Side-chain substitutions in a minibinder against a YfcL family protein

Target, a YfcL family protein from Aliamphritea (possibly a single domain of it): MTDYHTYAETVYQQLLNMEANASSEQLFTYSYLLGHISLISSAEGNTSEEFISSVEQSLEDAFKVDYLEDEDKADILSVWQQLNTAG

Starting binder, 93 residues: QERRRSRREYKELFLEHAERLAELVRNGASDDEIREALEEAARELGPLPGVFKSIADDPELFEAFVEEVRRRGSPSLRAAASILFAFAALRQQ

The predicted pose of the binder on its target:
């Protein structure tokens, strides 16, 4: 079982690597997600499941107030799913 | 189609302002210059660019933003965009 901070670092680095050749639209999406990952990475936790839950809660809260269309939200969640190897 | 392209242009402009802000901070621009750039971004991105305005108007958030950009020392100008989104998320809580 991967711990909270090791998992956080893994997804953070994977997302940075994806930025290397991103289009402007992809870059916006990656940067949005990276901001939330970065914020939650600085918090305390024990397991990767806790990290994942915290990022998802952070995104859910942000989606309520940020100026994003439904397609933007879907793109962000799709990348998040890809990072977790769920997709 | 046209709405999707218009949204793409908004995202590009957002990223351009984020890159400009990172350059100003890394090049040692004064706090006034950085604040002016944040305010310009808020005006140019329209009535809904909450993160730029929030950072410009809150002295503590402004200093935290500048300090984090300097601390990152990232060669990628895209780092400022991720920091802006992190600060927006923090302020929502």
């Amino acid at each position: 079982m991967t711990d909270y901070h090791t998992y956080a670092e893994t997804v953070y680095q994977q997302l940075l690597n994806m930025e290397a050749n991103a289009s402007s639209e992809q870059l916006f999406t990656y940067s949005y997600l990276l901001g939330h990952i970065s914020l939650i990475s600085s918090a305390e936790g024990n397991t990767s499941e806790e990290f994942i839950s915290s990022v998802e809660q952070s995104l859910e809260d942000a989606f309520k107030v940020d100026y994003l269309e439904d397609e933007d939200k879907a793109d962000i969640l799709s990348v998040w799913q890809q990072l977790n190897t769920a997709g | 189609q046209e709405r999707r392209r218009s949204r793409r242009e908004y995202k590009e402009l957002f990223l351009e302002h984020a890159e400009r802000l990172a350059e100003l901070v890394r090049n040692g621009a004064s706090d006034d210059e950085i604040r002016e750039a944040l305010e310009e971004a808020a005006r140019e991105l329209g009535p809904l660019p909450g993160v730029f305005k929030s950072i410009a108007d809150d002295p503590e958030l402004f200093e935290a933003f500048v300090e984090e950009v300097r601390r990152r020392g990232s060669p990628s100008l895209r780092a400022a965009a991720s920091i802006l989104f992190a600060f927006a998320a923090l302020r929502q809580q």

The target site is mostly helical. It includes a largely hydrophobic stretch from Leu27 to Leu39, nearby Tyr12, and the acidic residues Glu25, Asp66, Glu69 and Asp72. The binder meets it mainly through helices 1 and 5. All structures and binding effects here are computed, and none has been checked by experiment. Each variant is compared with the parent, the best design up to that point.

1. Problem: Binder Phe14, in helix 1, rests on target Phe28, while Ala89, in helix 5, grazes target His36, Leu39 and Ser58. What does F14Y/A89G do? Solution: The pair is predicted to be damaging, and modeling finds no reliable bound arrangement. The added hydroxyl may suit a hydrophobic contact poorly, or glycine may loosen the helix, but the effects cannot be separated.

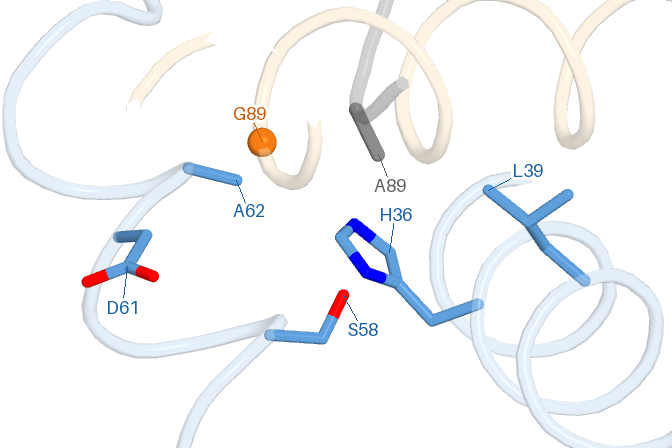
A89G near target His36, Leu39 and Ser58, with the old side chain gray, the new one orange and target residues blue. The close-ups each come from a single predicted structure, whose polar contacts are dashed; only those that persist from model to model count as bonds in the text.

2. Problem: Binder Ala86, in helix 5, lies against target Gly35. How does A86K fare? Solution: It is predicted to be advantageous and becomes the parent. Lys86 keeps Gly35 and reaches target Leu39, while binder Ala89 settles against target His36. Glycine leaves room on the target helix, which lysine's long hydrocarbon stem probably fills.

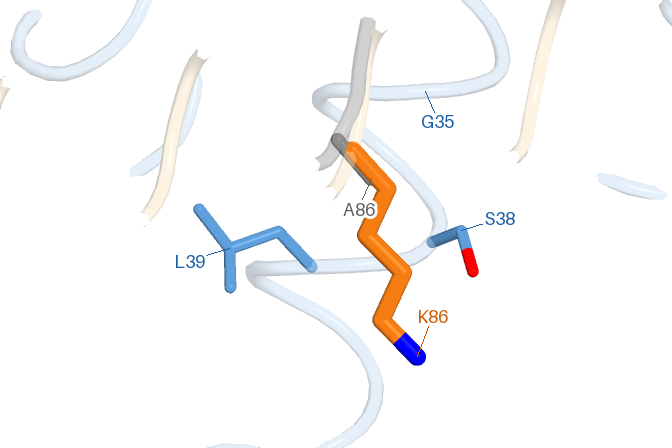
A86K beside target Gly35, Ser38 and Leu39.

3. Problem: One helical turn away, binder Ser82 touches target Leu34. What follows from S82R? Solution: The prediction is strongly advantageous, and this variant is the new parent. Arg82 retains Leu34 and hydrogen bonds to target Tyr12, a bond that binder Arg72 gives up. In helix 1, binder Tyr10 now packs against target Leu68 and hydrogen bonds to Asp72 and the Glu69 backbone. Arginine's reach may let the whole binder seat differently.

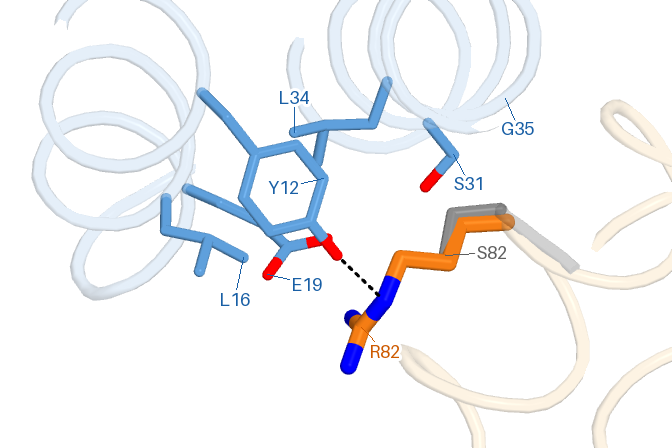
S82R among target Tyr12, Leu16, Glu19 and Leu34.

4. Problem: Binder Lys11, in helix 1, lies on target Phe28 and forms salt bridges with Glu25 and Asp72. What is the effect of K11I? Solution: This substitution is predicted to be damaging. Ile11 still touches Glu25 and Phe28, but the salt bridges vanish and binder Tyr10 leaves target Leu68. Hydrophobic contact apparently cannot replace the charge.

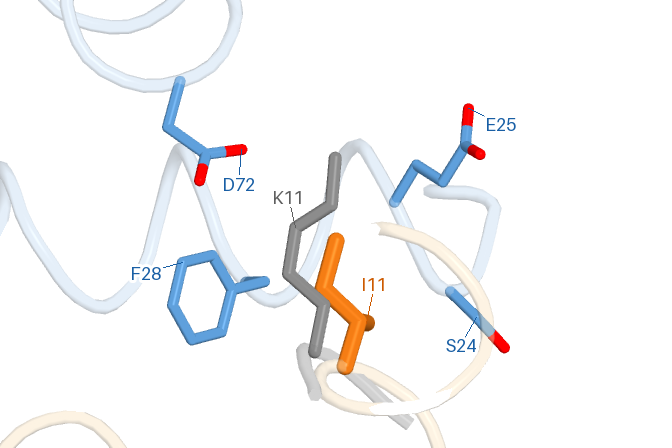
K11I with target Glu25, Phe28 and Asp72.

5. Problem: Binder Lys11 again starts among target Glu25, Phe28 and Asp72. How does the polar substitution K11N compare with the parent? Solution: It is predicted to be severely damaging. Asn11 keeps only Phe28, and binder Tyr10 loses its hold on target Leu68, Glu69 and Asp72. Asparagine is probably too short, as well as uncharged, to engage the acids.

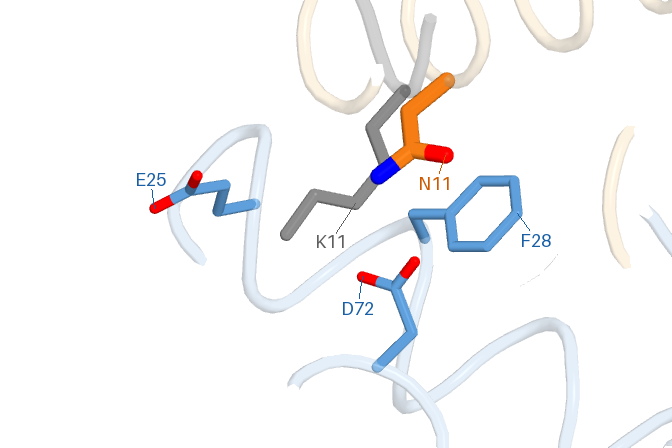
K11N with target Glu25, Phe28 and Asp72.

6. Problem: In helix 5, binder Arg78 contacts target Glu19 and Leu27, and Leu90 contacts target Leu39. What happens with R78W/L90Y? Solution: The models predict a highly damaging result. Trp78 keeps Leu27 but loses Glu19, Tyr90 stays on Leu39, and binder Tyr10 again releases Leu68, Glu69 and Asp72. Added bulk or lost charge could shift the binder, though neither substitution is tested alone.

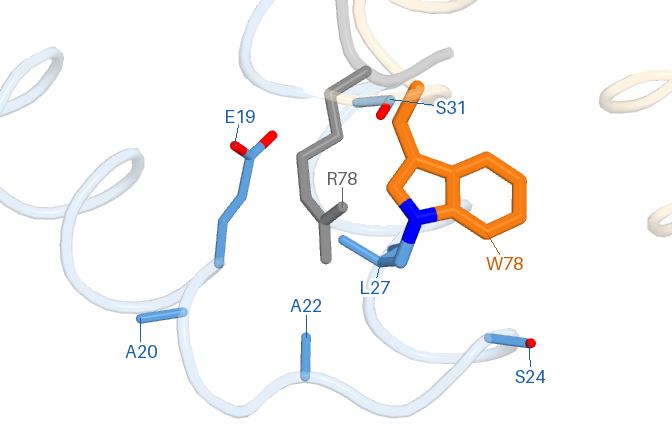
R78W near target Glu19, Ser24 and Leu27.

7. Problem: Binder Leu15, in helix 1, sits against target Ser24 and Leu27. What does L15H bring? Solution: A strongly damaging effect is predicted. His15 touches Leu27 and Phe28 instead, while binder Tyr10 loses target Leu68 and Glu69, and Lys11 packs less closely with Asp72. A polar ring probably fits this hydrophobic patch less well than leucine.

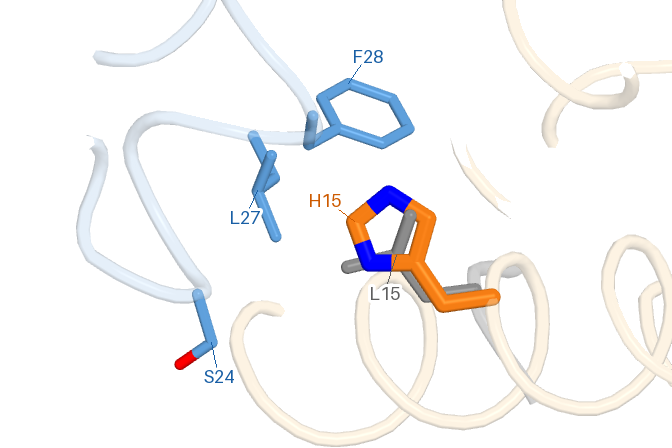
L15H beside target Ser24, Leu27 and Phe28.

8. Problem: The binder's terminal residue, Gln93, only brushes target Leu39 and Ile40. How does Q93W perform? Solution: It is predicted to be damaging. Trp93 does pack against both residues, but binder Gln92 loses target Ala62. The ring may displace its neighbor, although the contacts leave the cause uncertain.

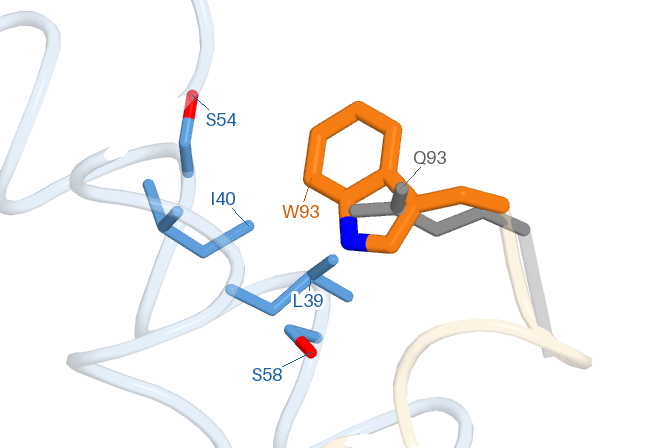
Q93W near target Leu39 and Ile40.

9. Problem: Binder Arg82 hydrogen bonds to target Tyr12 and lies along Leu34. What results from R82Y? Solution: The variant is predicted to be severely damaging. Tyr82 preserves both interactions and adds target Ser31, yet binder Tyr10 loses Leu68, Glu69 and Asp72. A bond to Tyr12 thus seems insufficient, and arginine's flexibility or charge may also matter.

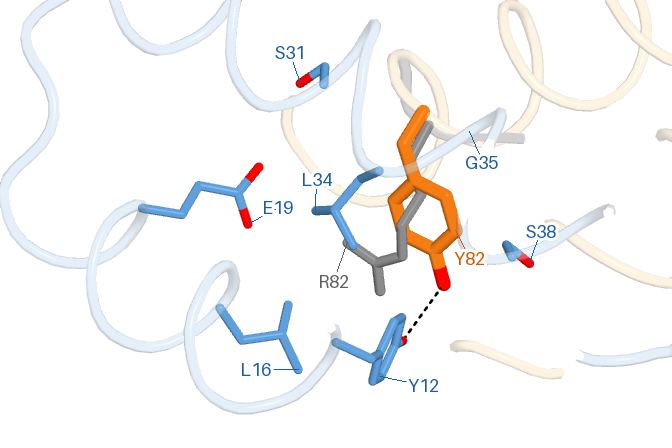
R82Y among target Tyr12, Ser31 and Leu34.

10. Problem: Binder Tyr10 packs against target Phe28 and Leu68 and hydrogen bonds to Glu69 and Asp72. Gly50, in helix 3, skims target Asp66. What does Y10G/G50D do? Solution: The prediction is highly damaging, with no dependable placement of the binder. Removing the ring plausibly costs an anchor, but Asp50 might also repel Asp66, so the cause stays unresolved.

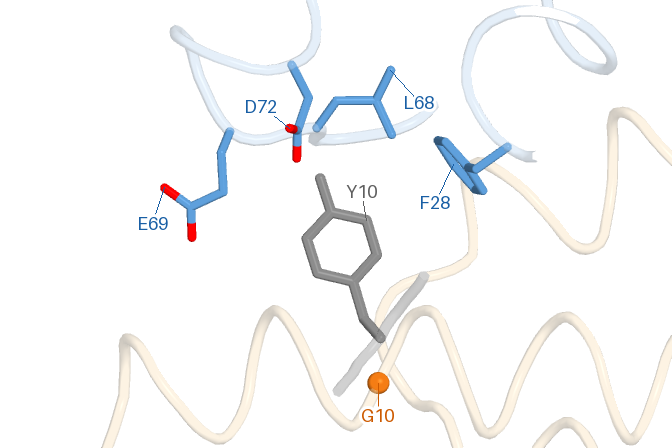
Y10G, overlaid on the parent's pose, with target Phe28, Leu68, Glu69 and Asp72.

11. Problem: In helix 1, binder Arg7 touches target Glu69 and pairs with Glu25 and Glu71. Lys11 pairs with Glu25 and Asp72 beside Phe28. How does R7S/K11R fare? Solution: Together they are predicted to be strongly damaging. Ser7 keeps Glu69 and hydrogen bonds to Asp72, and Arg11 keeps Phe28 and the Asp72 salt bridge. The bridges to Glu25 and Glu71 disappear, as do binder Tyr10's contacts with Leu68, Glu69 and Asp72. Reduced charge or crowding around Asp72 could be responsible.

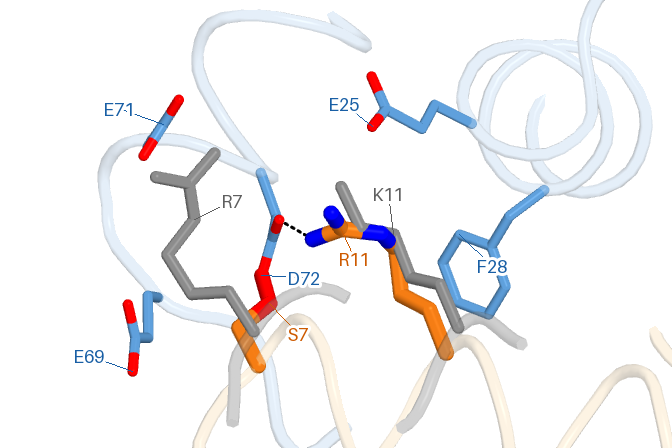
R7S/K11R with target Glu25, Phe28, Glu69, Glu71 and Asp72.

12. Problem: Binder Leu15 remains against target Ser24 and Leu27. What is the outcome of L15Y? Solution: It is predicted to be very damaging. Tyr15 packs against Leu27 and Phe28 and hydrogen bonds to their backbone and to Ser31. However, binder Tyr10 loses its bond to Glu69, Lys11 its packing on Asp72, and Leu77 its contact with Leu27. As with histidine, a ring here seems to disturb the surrounding fit.

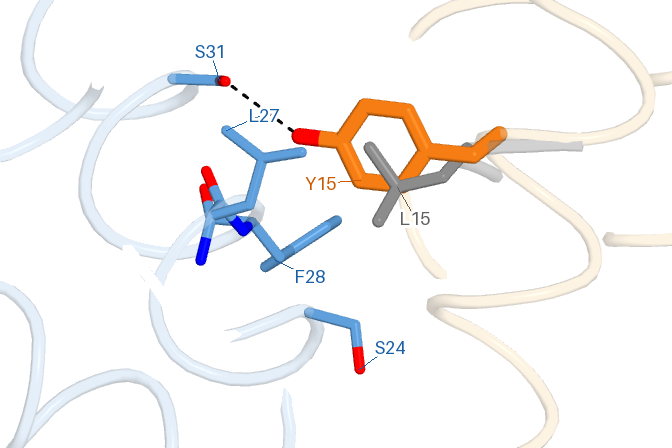
L15Y beside target Leu27, Phe28 and Ser31.

13. Problem: In helix 3, binder Pro49 touches target Phe28 and Asp66, and Val51 just reaches Asp66. What comes of P49L/V51I? Solution: The pair is predicted to be tolerated, with essentially no change, and the parent stands. Leu49 keeps proline's partners, Ile51 makes no lasting contact, and binder Arg91 gains a salt bridge to Asp66. This edge seems to accept similar hydrophobic residues.

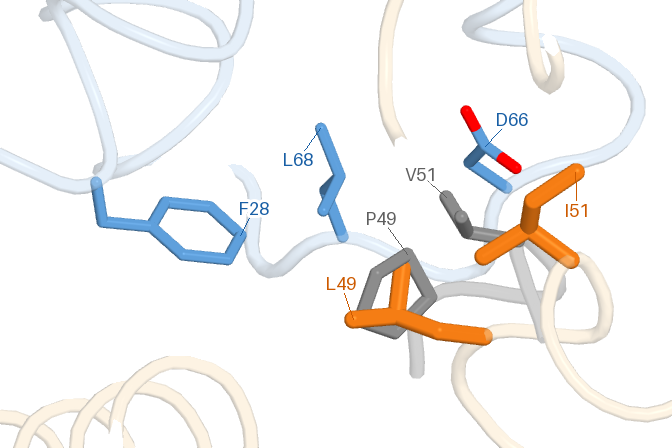
P49L/V51I near target Phe28, Asp66 and Leu68.

14. Problem: Binder Asp31, in helix 2, and Arg91, in helix 5, have no persistent target contact. What does D31E/R91A do? Solution: It is predicted to be advantageous and becomes the parent. Neither new residue engages the target, and binder Gln92 loses target Ala62, so the contacts do not explain the gain. Glutamate and alanine both favor helices, which might steady the binder, but neither can be credited alone.

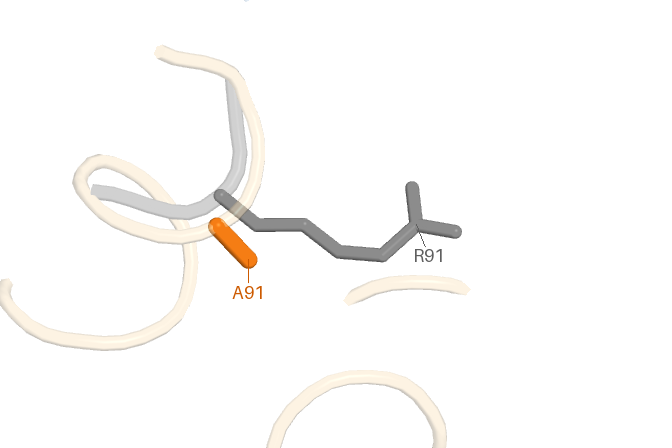
R91A, with no target residue close enough to draw.

15. Problem: In this parent, binder Lys11 lies on target Phe28 and forms a salt bridge with Asp72. How does K11I behave here? Solution: The predicted effect is severely damaging, and no trustworthy complex emerges. This exceeds the earlier K11I penalty and again suggests that the position needs a long, positive side chain.

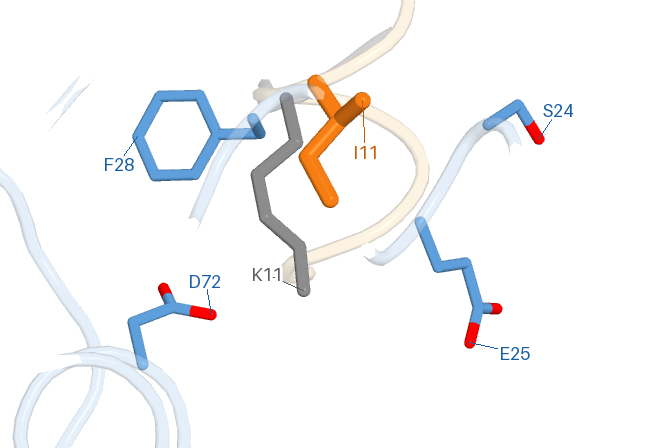
K11I with target Ser24, Glu25, Phe28 and Asp72.

16. Problem: Binder Ile34, in helix 2, has no lasting contact with the target. What does I34V change? Solution: It is predicted to be tolerated, leaving the design about level with the parent, which is kept. Val34 also stays clear of the target, so losing a methyl group here probably matters little.

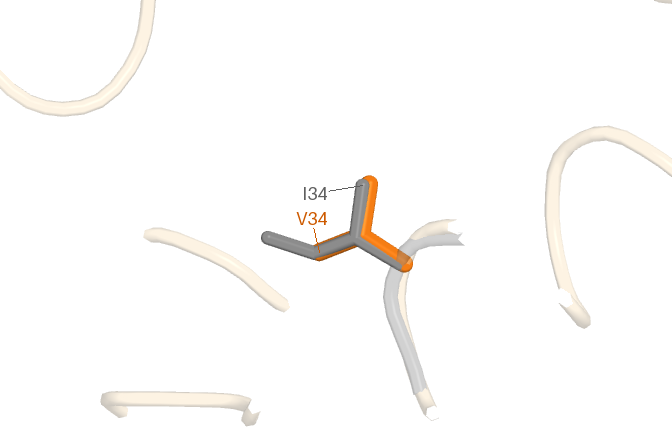
I34V, with no target residue close enough to draw.

The best design is variant 14, carrying D31E/S82R/A86K/R91A: QERRRSRREYKELFLEHAERLAELVRNGASEDEIREALEEAARELGPLPGVFKSIADDPELFEAFVEEVRRRGSPSLRAAARILFKFAALAQQ

Its interface is modeled with confidence, and it is predicted to be strongly advantageous relative to the starting binder.

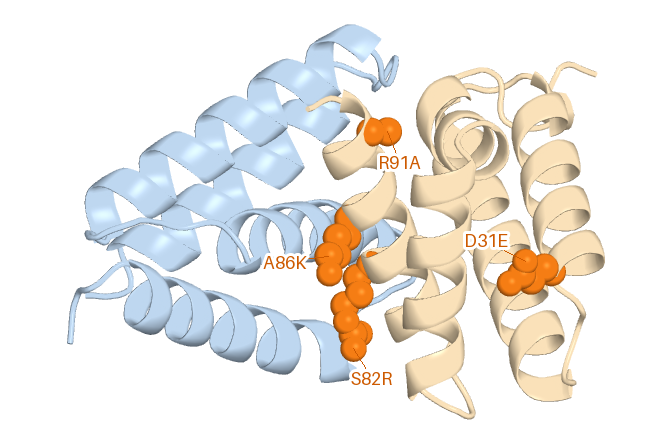
The final complex, with the target pale blue, the binder pale orange and the substituted side chains as orange spheres.

On binder helix 5, the predictions favor long, flexible, basic side chains: Arg82 reaching target Tyr12 across Leu34, and Lys86 lying over Gly35, Ser38 and Leu39. On helix 1, they favor Lys11 pairing with target Asp72 and the aliphatic Leu15 against Leu27. Binder Tyr10 appears to anchor the Leu68, Glu69 and Asp72 region, since many damaging variants loosen it, though it is never substituted alone. Binder Phe14 and Phe85 provide aromatic packing around target Phe28 in the final model.

The predictions argue against uncharged residues at binder position 11, polar rings at 15, tyrosine at 82 and tryptophan at 93. An added local contact is not enough, and the favored designs keep helices 1 and 5 seated on the target together.